Researcher: How does the starting antibody Fv sit on its target, the late competence development protein ComFB from Clostridium?

Target: MYNVINYMEIWVNEYMDVLLERSGGCKCDNCKRDIFTLSLNNLKPCYVATPIGNIMARLESTKQQFETDIIVEITKAINKINSNPNH

Starting design: VH: QVQLVQSGAEVKKPGASVKVSCKASGYTFTSYTINWVRQATGQGLEWMGWINPYTERTGYAQKFQGRVTMTRNTSISTAYMELSSLRSEDTAVYYCARPVPPSLIFELAYWGQGTTVTVSS VL: QSVLTQPPSVSAAPGQKVTISCSGSSSKIFLDWLSWYQQLPGTAPKLLIYDSNKRPSGIPDRFSGSKSGTSATLGITGLQTGDEADYYCGTWEFGDDLSLVFGGGTKLTVL

Modeller: Every structure and binding outcome here is computed, not measured. Residues are numbered sequentially along each chain.

The Fv lies mainly along a helical stretch of the target. Heavy-chain CDR-H1 meets target Q64, Q65 and T68, while CDR-H3 covers E67, T68 and I71. In CDR-H2, heavy-chain N52 and T55 hydrogen-bond to target D69, and heavy-chain R57 forms a salt bridge with target E73. Light-chain CDR-L3 continues along target I71, T75, K76 and N79, and CDR-L1 reaches a separate patch at L19, R22 and S23. This design is the first template, replaced only when a mutant is predicted to do better.

Researcher: In the model, do heavy-chain Y54S and R57N with light-chain G95N tighten or loosen the complex?

Modeller: They loosen the modelled complex. The mutations remove an aromatic ring from target Q65 and F66, take away target E73's charged partner, and replace a glycine whose backbone bonds to target N79. The mutant cannot be placed reliably, so its new contacts are unknown.

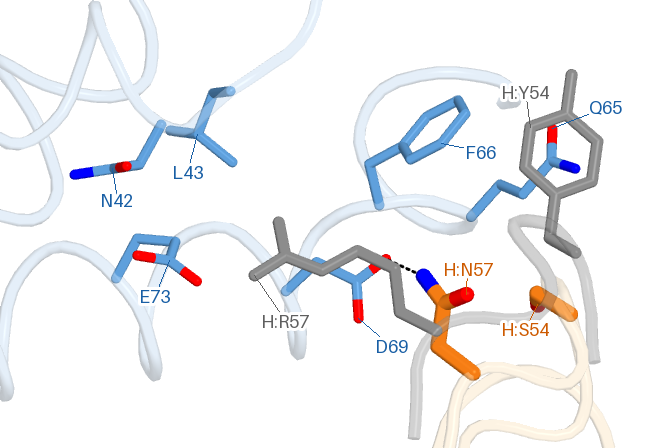
Heavy-chain R57N and Y54S near target Q65, F66, D69 and E73, with old side chains gray, new ones orange and target residues blue. Only one of the repeated predictions is pictured each time, with dashes for its possible hydrogen bonds; only those that persist from model to model count as bonds in the text.

Researcher: Does heavy-chain T30H with light-chain D96W improve binding, or is it a liability?

Modeller: It's a major predicted liability, with no dependable pose. In the template, heavy-chain T30 hydrogen-bonds to target Q65, and light-chain D96 only grazes target K76. Losing that bond or accommodating the bulky rings could be responsible.

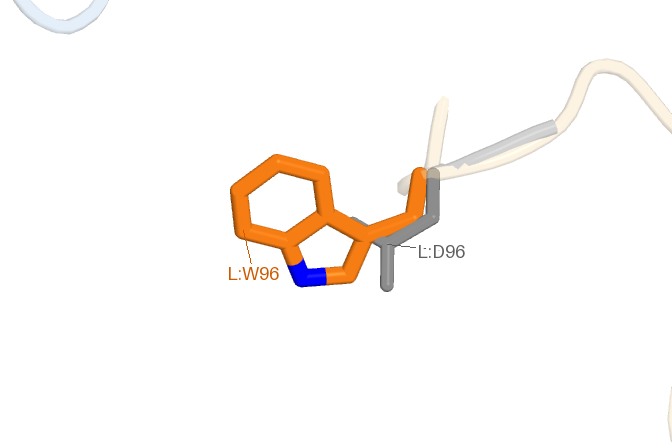
Light-chain D96W, laid onto the template's pose, with no target residue close enough to draw.

Researcher: How does heavy-chain N52T with light-chain F30Y compare with the template?

Modeller: It probably underperforms by a wide margin, and its placement is uncertain. Heavy-chain N52 bonds to target D69 and the backbone of Q65, a bridge that shorter, branched threonine may not make. Light-chain F30 rests against target R22 and S23, where an added hydroxyl could also matter.

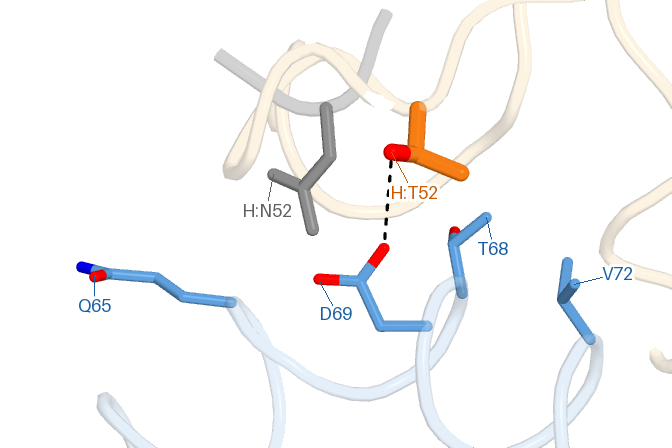
Heavy-chain N52T beside target Q65, T68, D69 and V72.

Researcher: Are heavy-chain S31G and N52S worth it?

Modeller: Probably not; binding is predicted to fall sharply. Glycine removes the side chain touching target Q64, and serine may be too short to link target Q65 and D69 as asparagine does. No trustworthy pose confirms this.

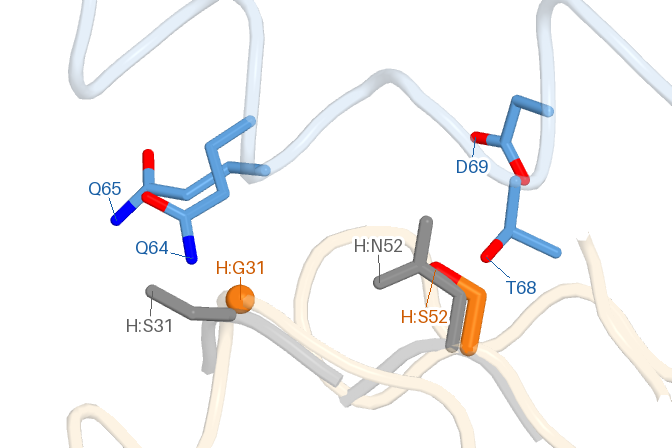
Heavy-chain N52S and S31G with target Q64, Q65, T68 and D69.

Researcher: Does heavy-chain T55Y with light-chain F30Y tighten or loosen the complex?

Modeller: It greatly loosens the modelled complex, leaving the pose unresolved. Heavy-chain T55 fits against target F66 and hydrogen-bonds to D69, and tyrosine may be too large there. However, light-chain F30Y again alters the ring beside target R22 and S23, so the blame cannot be assigned.

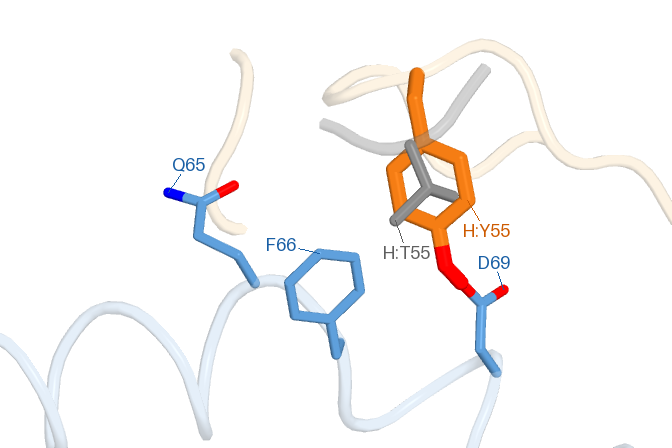
Heavy-chain T55Y beside target Q65, F66 and D69.

Researcher: Is heavy-chain R57E with light-chain D96E an improvement or a liability?

Modeller: It's predicted to be a severe liability. The light-chain mutation keeps its charge, but the heavy-chain one puts an acid where arginine meets the target's acidic D69 and E73. Repulsion is plausible, though the new contacts are unknown.

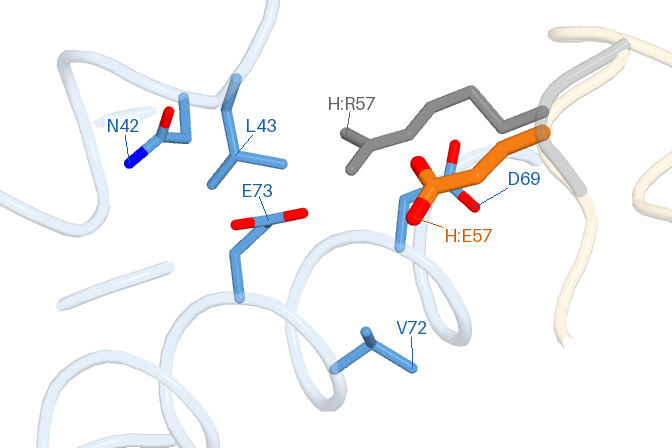
Heavy-chain R57E near target N42, D69 and E73.

Researcher: Evaluate heavy-chain Y32N and R57N with light-chain D32A against the template.

Modeller: This mutant probably matches the template, which stays. Heavy-chain N57 gives up the salt bridge to target E73 but hydrogen-bonds to D69. Heavy-chain N32 loses the bond to target Q64, and light-chain position 32 skims target R22 either way. Light-chain F94 gains contact with target S23, while light-chain D97 loses its salt bridge to target K76. Heavy-chain R57 thus seems replaceable in this setting.

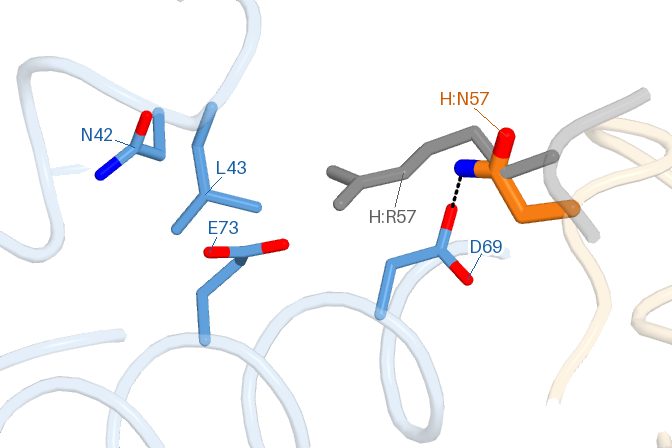
Heavy-chain R57N with target N42, L43, D69 and E73.

Researcher: What about heavy-chain S31H and Y54N? Worth it?

Modeller: Probably not; a large drop in binding is predicted, without a settled pose. Histidine adds bulk near target Q64, and asparagine removes the ring covering target Q65 and F66. As with heavy-chain Y54S, a small polar residue may cover that surface poorly.

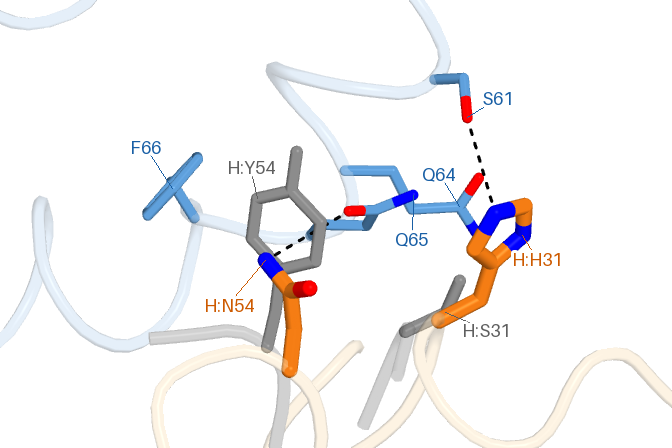
Heavy-chain S31H and Y54N near target S61, Q64, Q65 and F66.

Researcher: Does heavy-chain S31H tighten or loosen the complex when paired with light-chain F30S?

Modeller: Neither; modelled binding is about the same, so the template stays. Histidine keeps serine's contact with target Q64, reaches Q65 and hydrogen-bonds to S61. Light-chain S30 trades ring packing on target R22 and S23 for a bond to R22's backbone, and light-chain D51 gains a salt bridge to that arginine. Gains and losses may cancel.

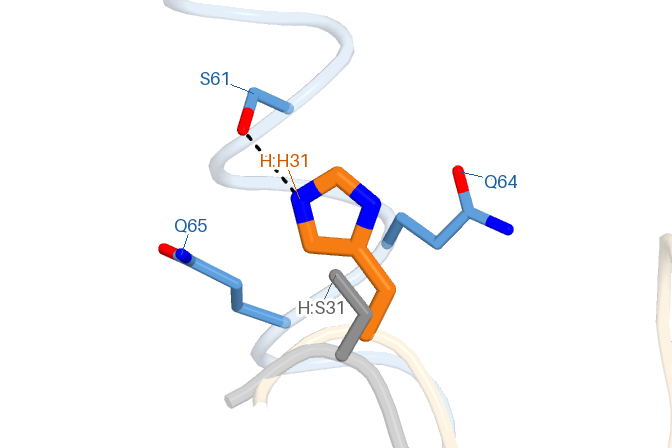
Heavy-chain S31H beside target S61, Q64 and Q65.

Researcher: Does heavy-chain Y54F with light-chain F94T improve binding, or is it a liability?

Modeller: It improves predicted binding and becomes the template. Heavy-chain F54 still covers target Q65 and F66, suggesting the hydroxyl is dispensable. Light-chain T94 only brushes target T75 and N79, whereas the old ring leans on T75, which light-chain W92 now contacts. Neither mutation can be credited alone.

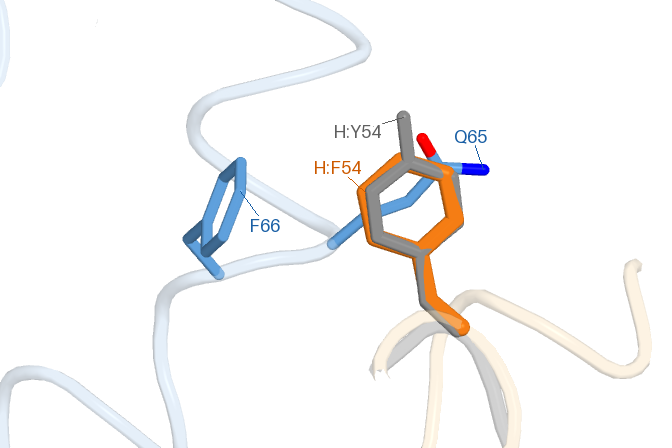
Heavy-chain Y54F with target Q65 and F66.

Researcher: How do heavy-chain T33A and F54Y compare with this template?

Modeller: They probably outperform it, and both carry forward. Alanine keeps threonine's contact with target T68, the restored tyrosine stays against target Q65 and F66, and heavy-chain L104 gains contact with target I71. A smaller residue at heavy-chain 33 may let the helix settle closer, although that mutation is not isolated.

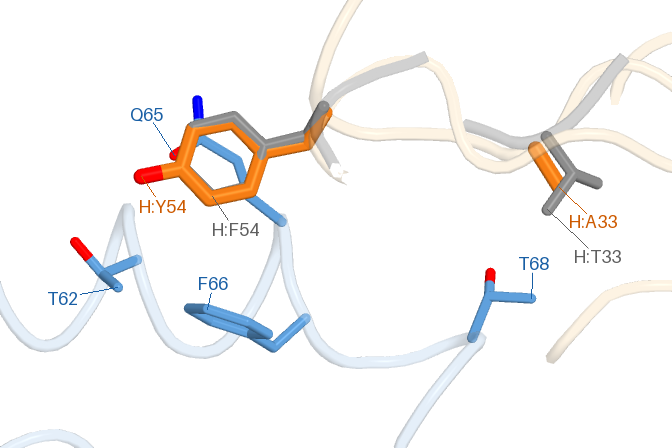
Heavy-chain F54Y and T33A near target Q65, F66 and T68.

Researcher: Is heavy-chain S31H with light-chain T94D worth making?

Modeller: Probably not; binding is predicted to fall. Histidine again bonds to target S61, but heavy-chain Y32 and R57 lose hydrogen bonds to target Q64 and the N42 backbone, respectively. Light-chain T94 contacts target T75 and N79 in this template, while aspartate keeps only N79. A charge may be unwelcome beside target T75's methyl group.

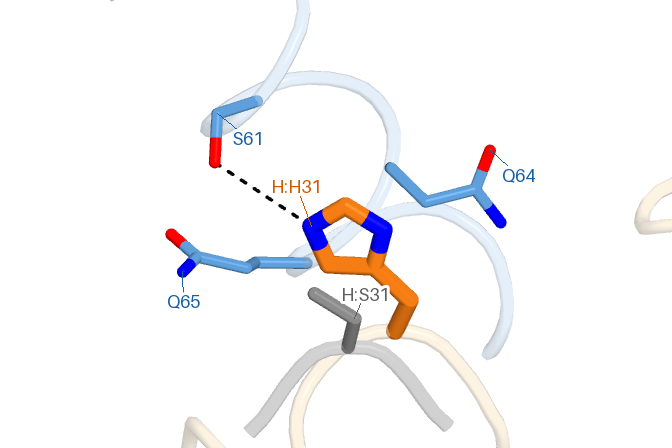
Heavy-chain S31H with target S61, Q64 and Q65.

Researcher: Do heavy-chain Y54F and light-chain W33P tighten or loosen the complex?

Modeller: They tighten the modelled complex, giving a new template. The heavy-chain ring stays on target Q65 and F66. Proline gives up tryptophan's packing against target L19 and R22, retaining only a glancing touch on R22, and heavy-chain L104 leaves target I71. These contacts don't explain the gain.

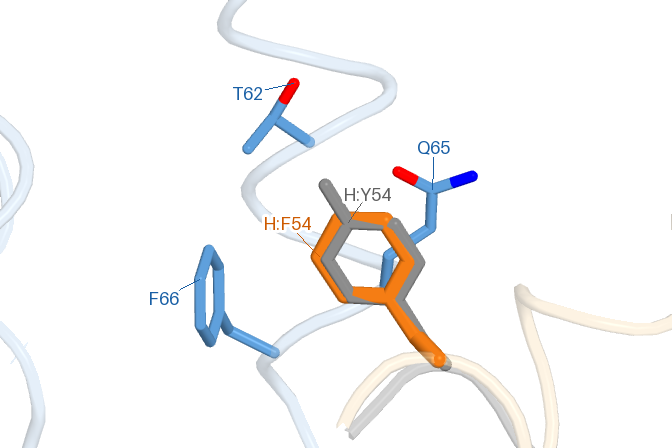
Heavy-chain Y54F beside target T62, Q65 and F66.

Researcher: Do heavy-chain T55D and R57Y help binding or harm it?

Modeller: They're predicted to harm it badly, and no reliable pose emerges. Aspartate replaces a hydrogen-bond partner of target D69 with a like charge, while tyrosine cannot keep arginine's salt bridge to target E73. Together they probably make the loop too negative for this patch.

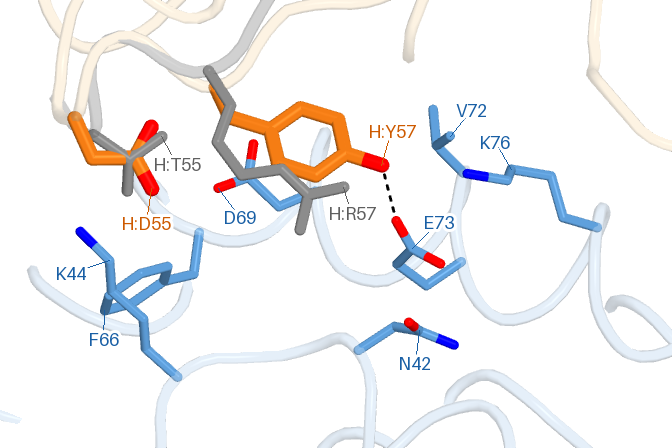
Heavy-chain R57Y and T55D near target N42, F66, D69 and E73.

Researcher: Evaluate heavy-chain A33H with light-chain P33W against the template.

Modeller: It probably underperforms greatly. Tryptophan contacts target L19, R22 and T75, but histidine exchanges alanine's contact with target T68 for a bond to E67. The Fv shifts, losing heavy-chain contacts with target Q64, Q65 and V72. Since earlier templates accommodate the tryptophan, histidine's bulk is the likelier cause.

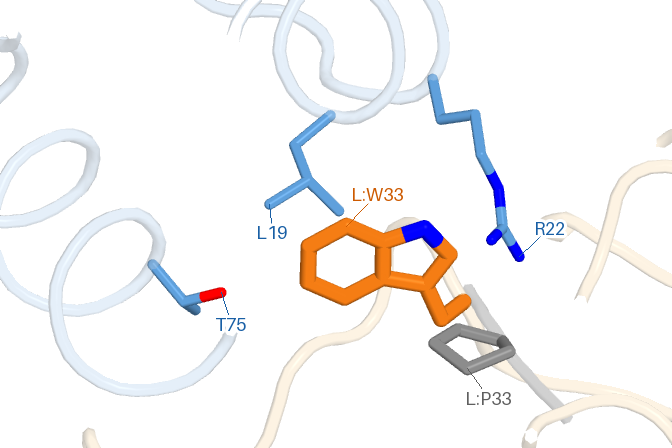
Light-chain P33W with target L19, R22 and T75.

Researcher: Would heavy-chain N52I with light-chain D51Y be worthwhile?

Modeller: Probably not; much weaker binding is expected. Isoleucine's side chain cannot reproduce the hydrogen bonds to target Q65 and D69, and tyrosine cannot keep light-chain D51's salt bridge with target R22. How this mutant sits is unclear.

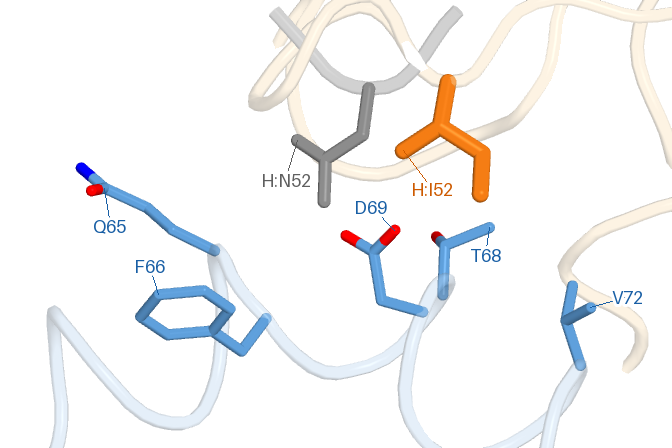
Heavy-chain N52I near target Q65, T68 and D69.

Researcher: Is the complex tighter or looser with heavy-chain N52R and T55H?

Modeller: Far looser in the model. Arginine lies against target T68 instead of bonding to Q65 and D69, and histidine finds no lasting contact where threonine holds target F66 and D69. The Fv moves, and new contacts, including a salt bridge from heavy-chain E107 to target R22, apparently cannot compensate.

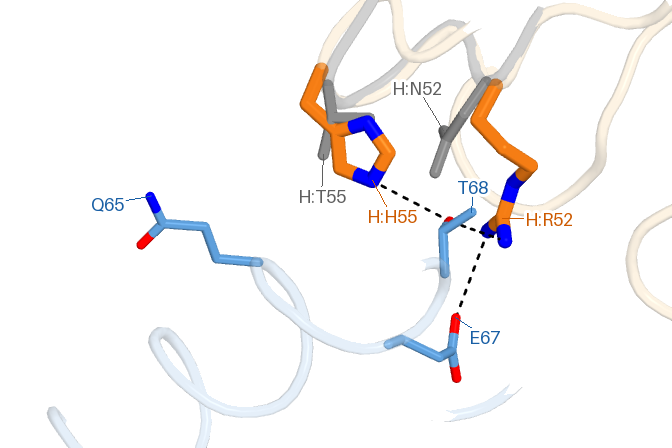
Heavy-chain N52R and T55H near target Q65, E67 and T68, with the template laid onto the new pose.

Researcher: Does heavy-chain S31H with light-chain L31S and T94V improve binding, or is it a liability?

Modeller: It improves predicted binding, and the mutations are kept. Histidine again extends from target Q64 to Q65 and S61. Valine contacts target T75 and N79, where this template's threonine holds only N79, so a methyl may suit better than a hydroxyl. Light-chain S31 grazes target R22 and S23, where leucine makes no stable contact, and light-chain D51 loses its salt bridge. The individual contributions cannot be separated.

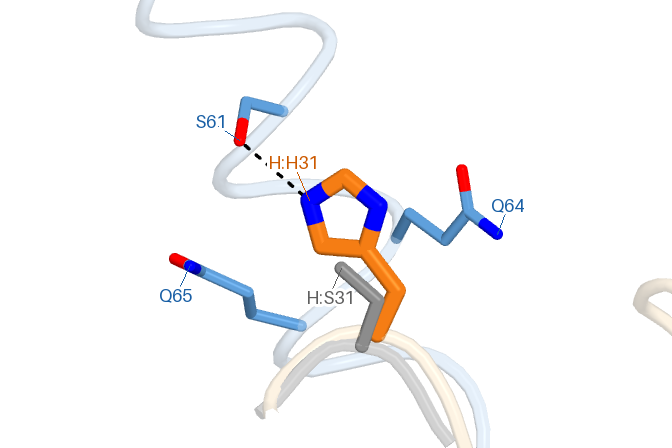
Heavy-chain S31H near target S61, Q64 and Q65.

Researcher: Which design is best overall?

Modeller: That mutant, which is predicted to bind far better than the start, with a confidently modelled interface. It carries heavy-chain S31H, T33A and Y54F, and light-chain L31S, W33P and F94V.

Final design: VH: QVQLVQSGAEVKKPGASVKVSCKASGYTFTHYAINWVRQATGQGLEWMGWINPFTERTGYAQKFQGRVTMTRNTSISTAYMELSSLRSEDTAVYYCARPVPPSLIFELAYWGQGTTVTVSS VL: QSVLTQPPSVSAAPGQKVTISCSGSSSKIFSDPLSWYQQLPGTAPKLLIYDSNKRPSGIPDRFSGSKSGTSATLGITGLQTGDEADYYCGTWEVGDDLSLVFGGGTKLTVL

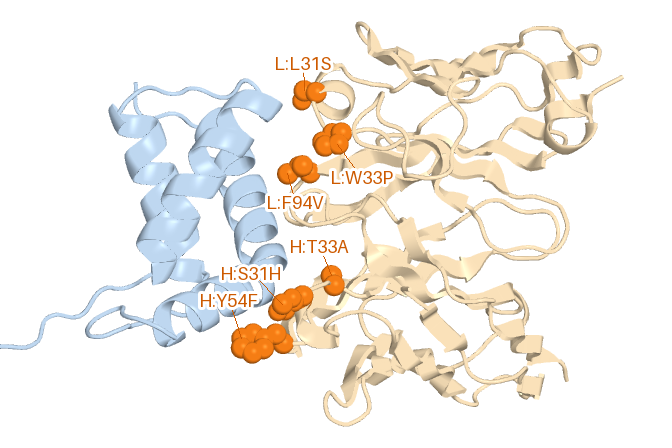
The final complex, with the target pale blue, the binder pale orange and side chains that differ from the start as orange spheres.

Researcher: What does this target want from a binder?

Modeller: The predictions favor compact hydrogen-bonding residues facing target D69, namely heavy-chain N52 and T55. Every mutant replacing either fares far worse, though none changes it alone. They also favor phenylalanine or tyrosine at heavy-chain 54 over target Q65 and F66, and a small residue at heavy-chain 33 against target T68. Heavy-chain R57 complements target E73, although asparagine can be tolerated. Heavy-chain H31 reaches target S61, but outcomes vary with its accompanying mutations.

Along target T68, I71, V72 and T75, the favored design keeps a nonpolar surface of heavy-chain W50 and I105 with light-chain W92, V94 and L98, while light-chain G95's backbone bonds to target N79. Aromatic packing around target R22 appears optional.

The predictions argue against acids at heavy-chain 55 and 57 or light-chain 94, bulky residues at heavy-chain 33, 52 and 55, and loss of the ring at heavy-chain 54.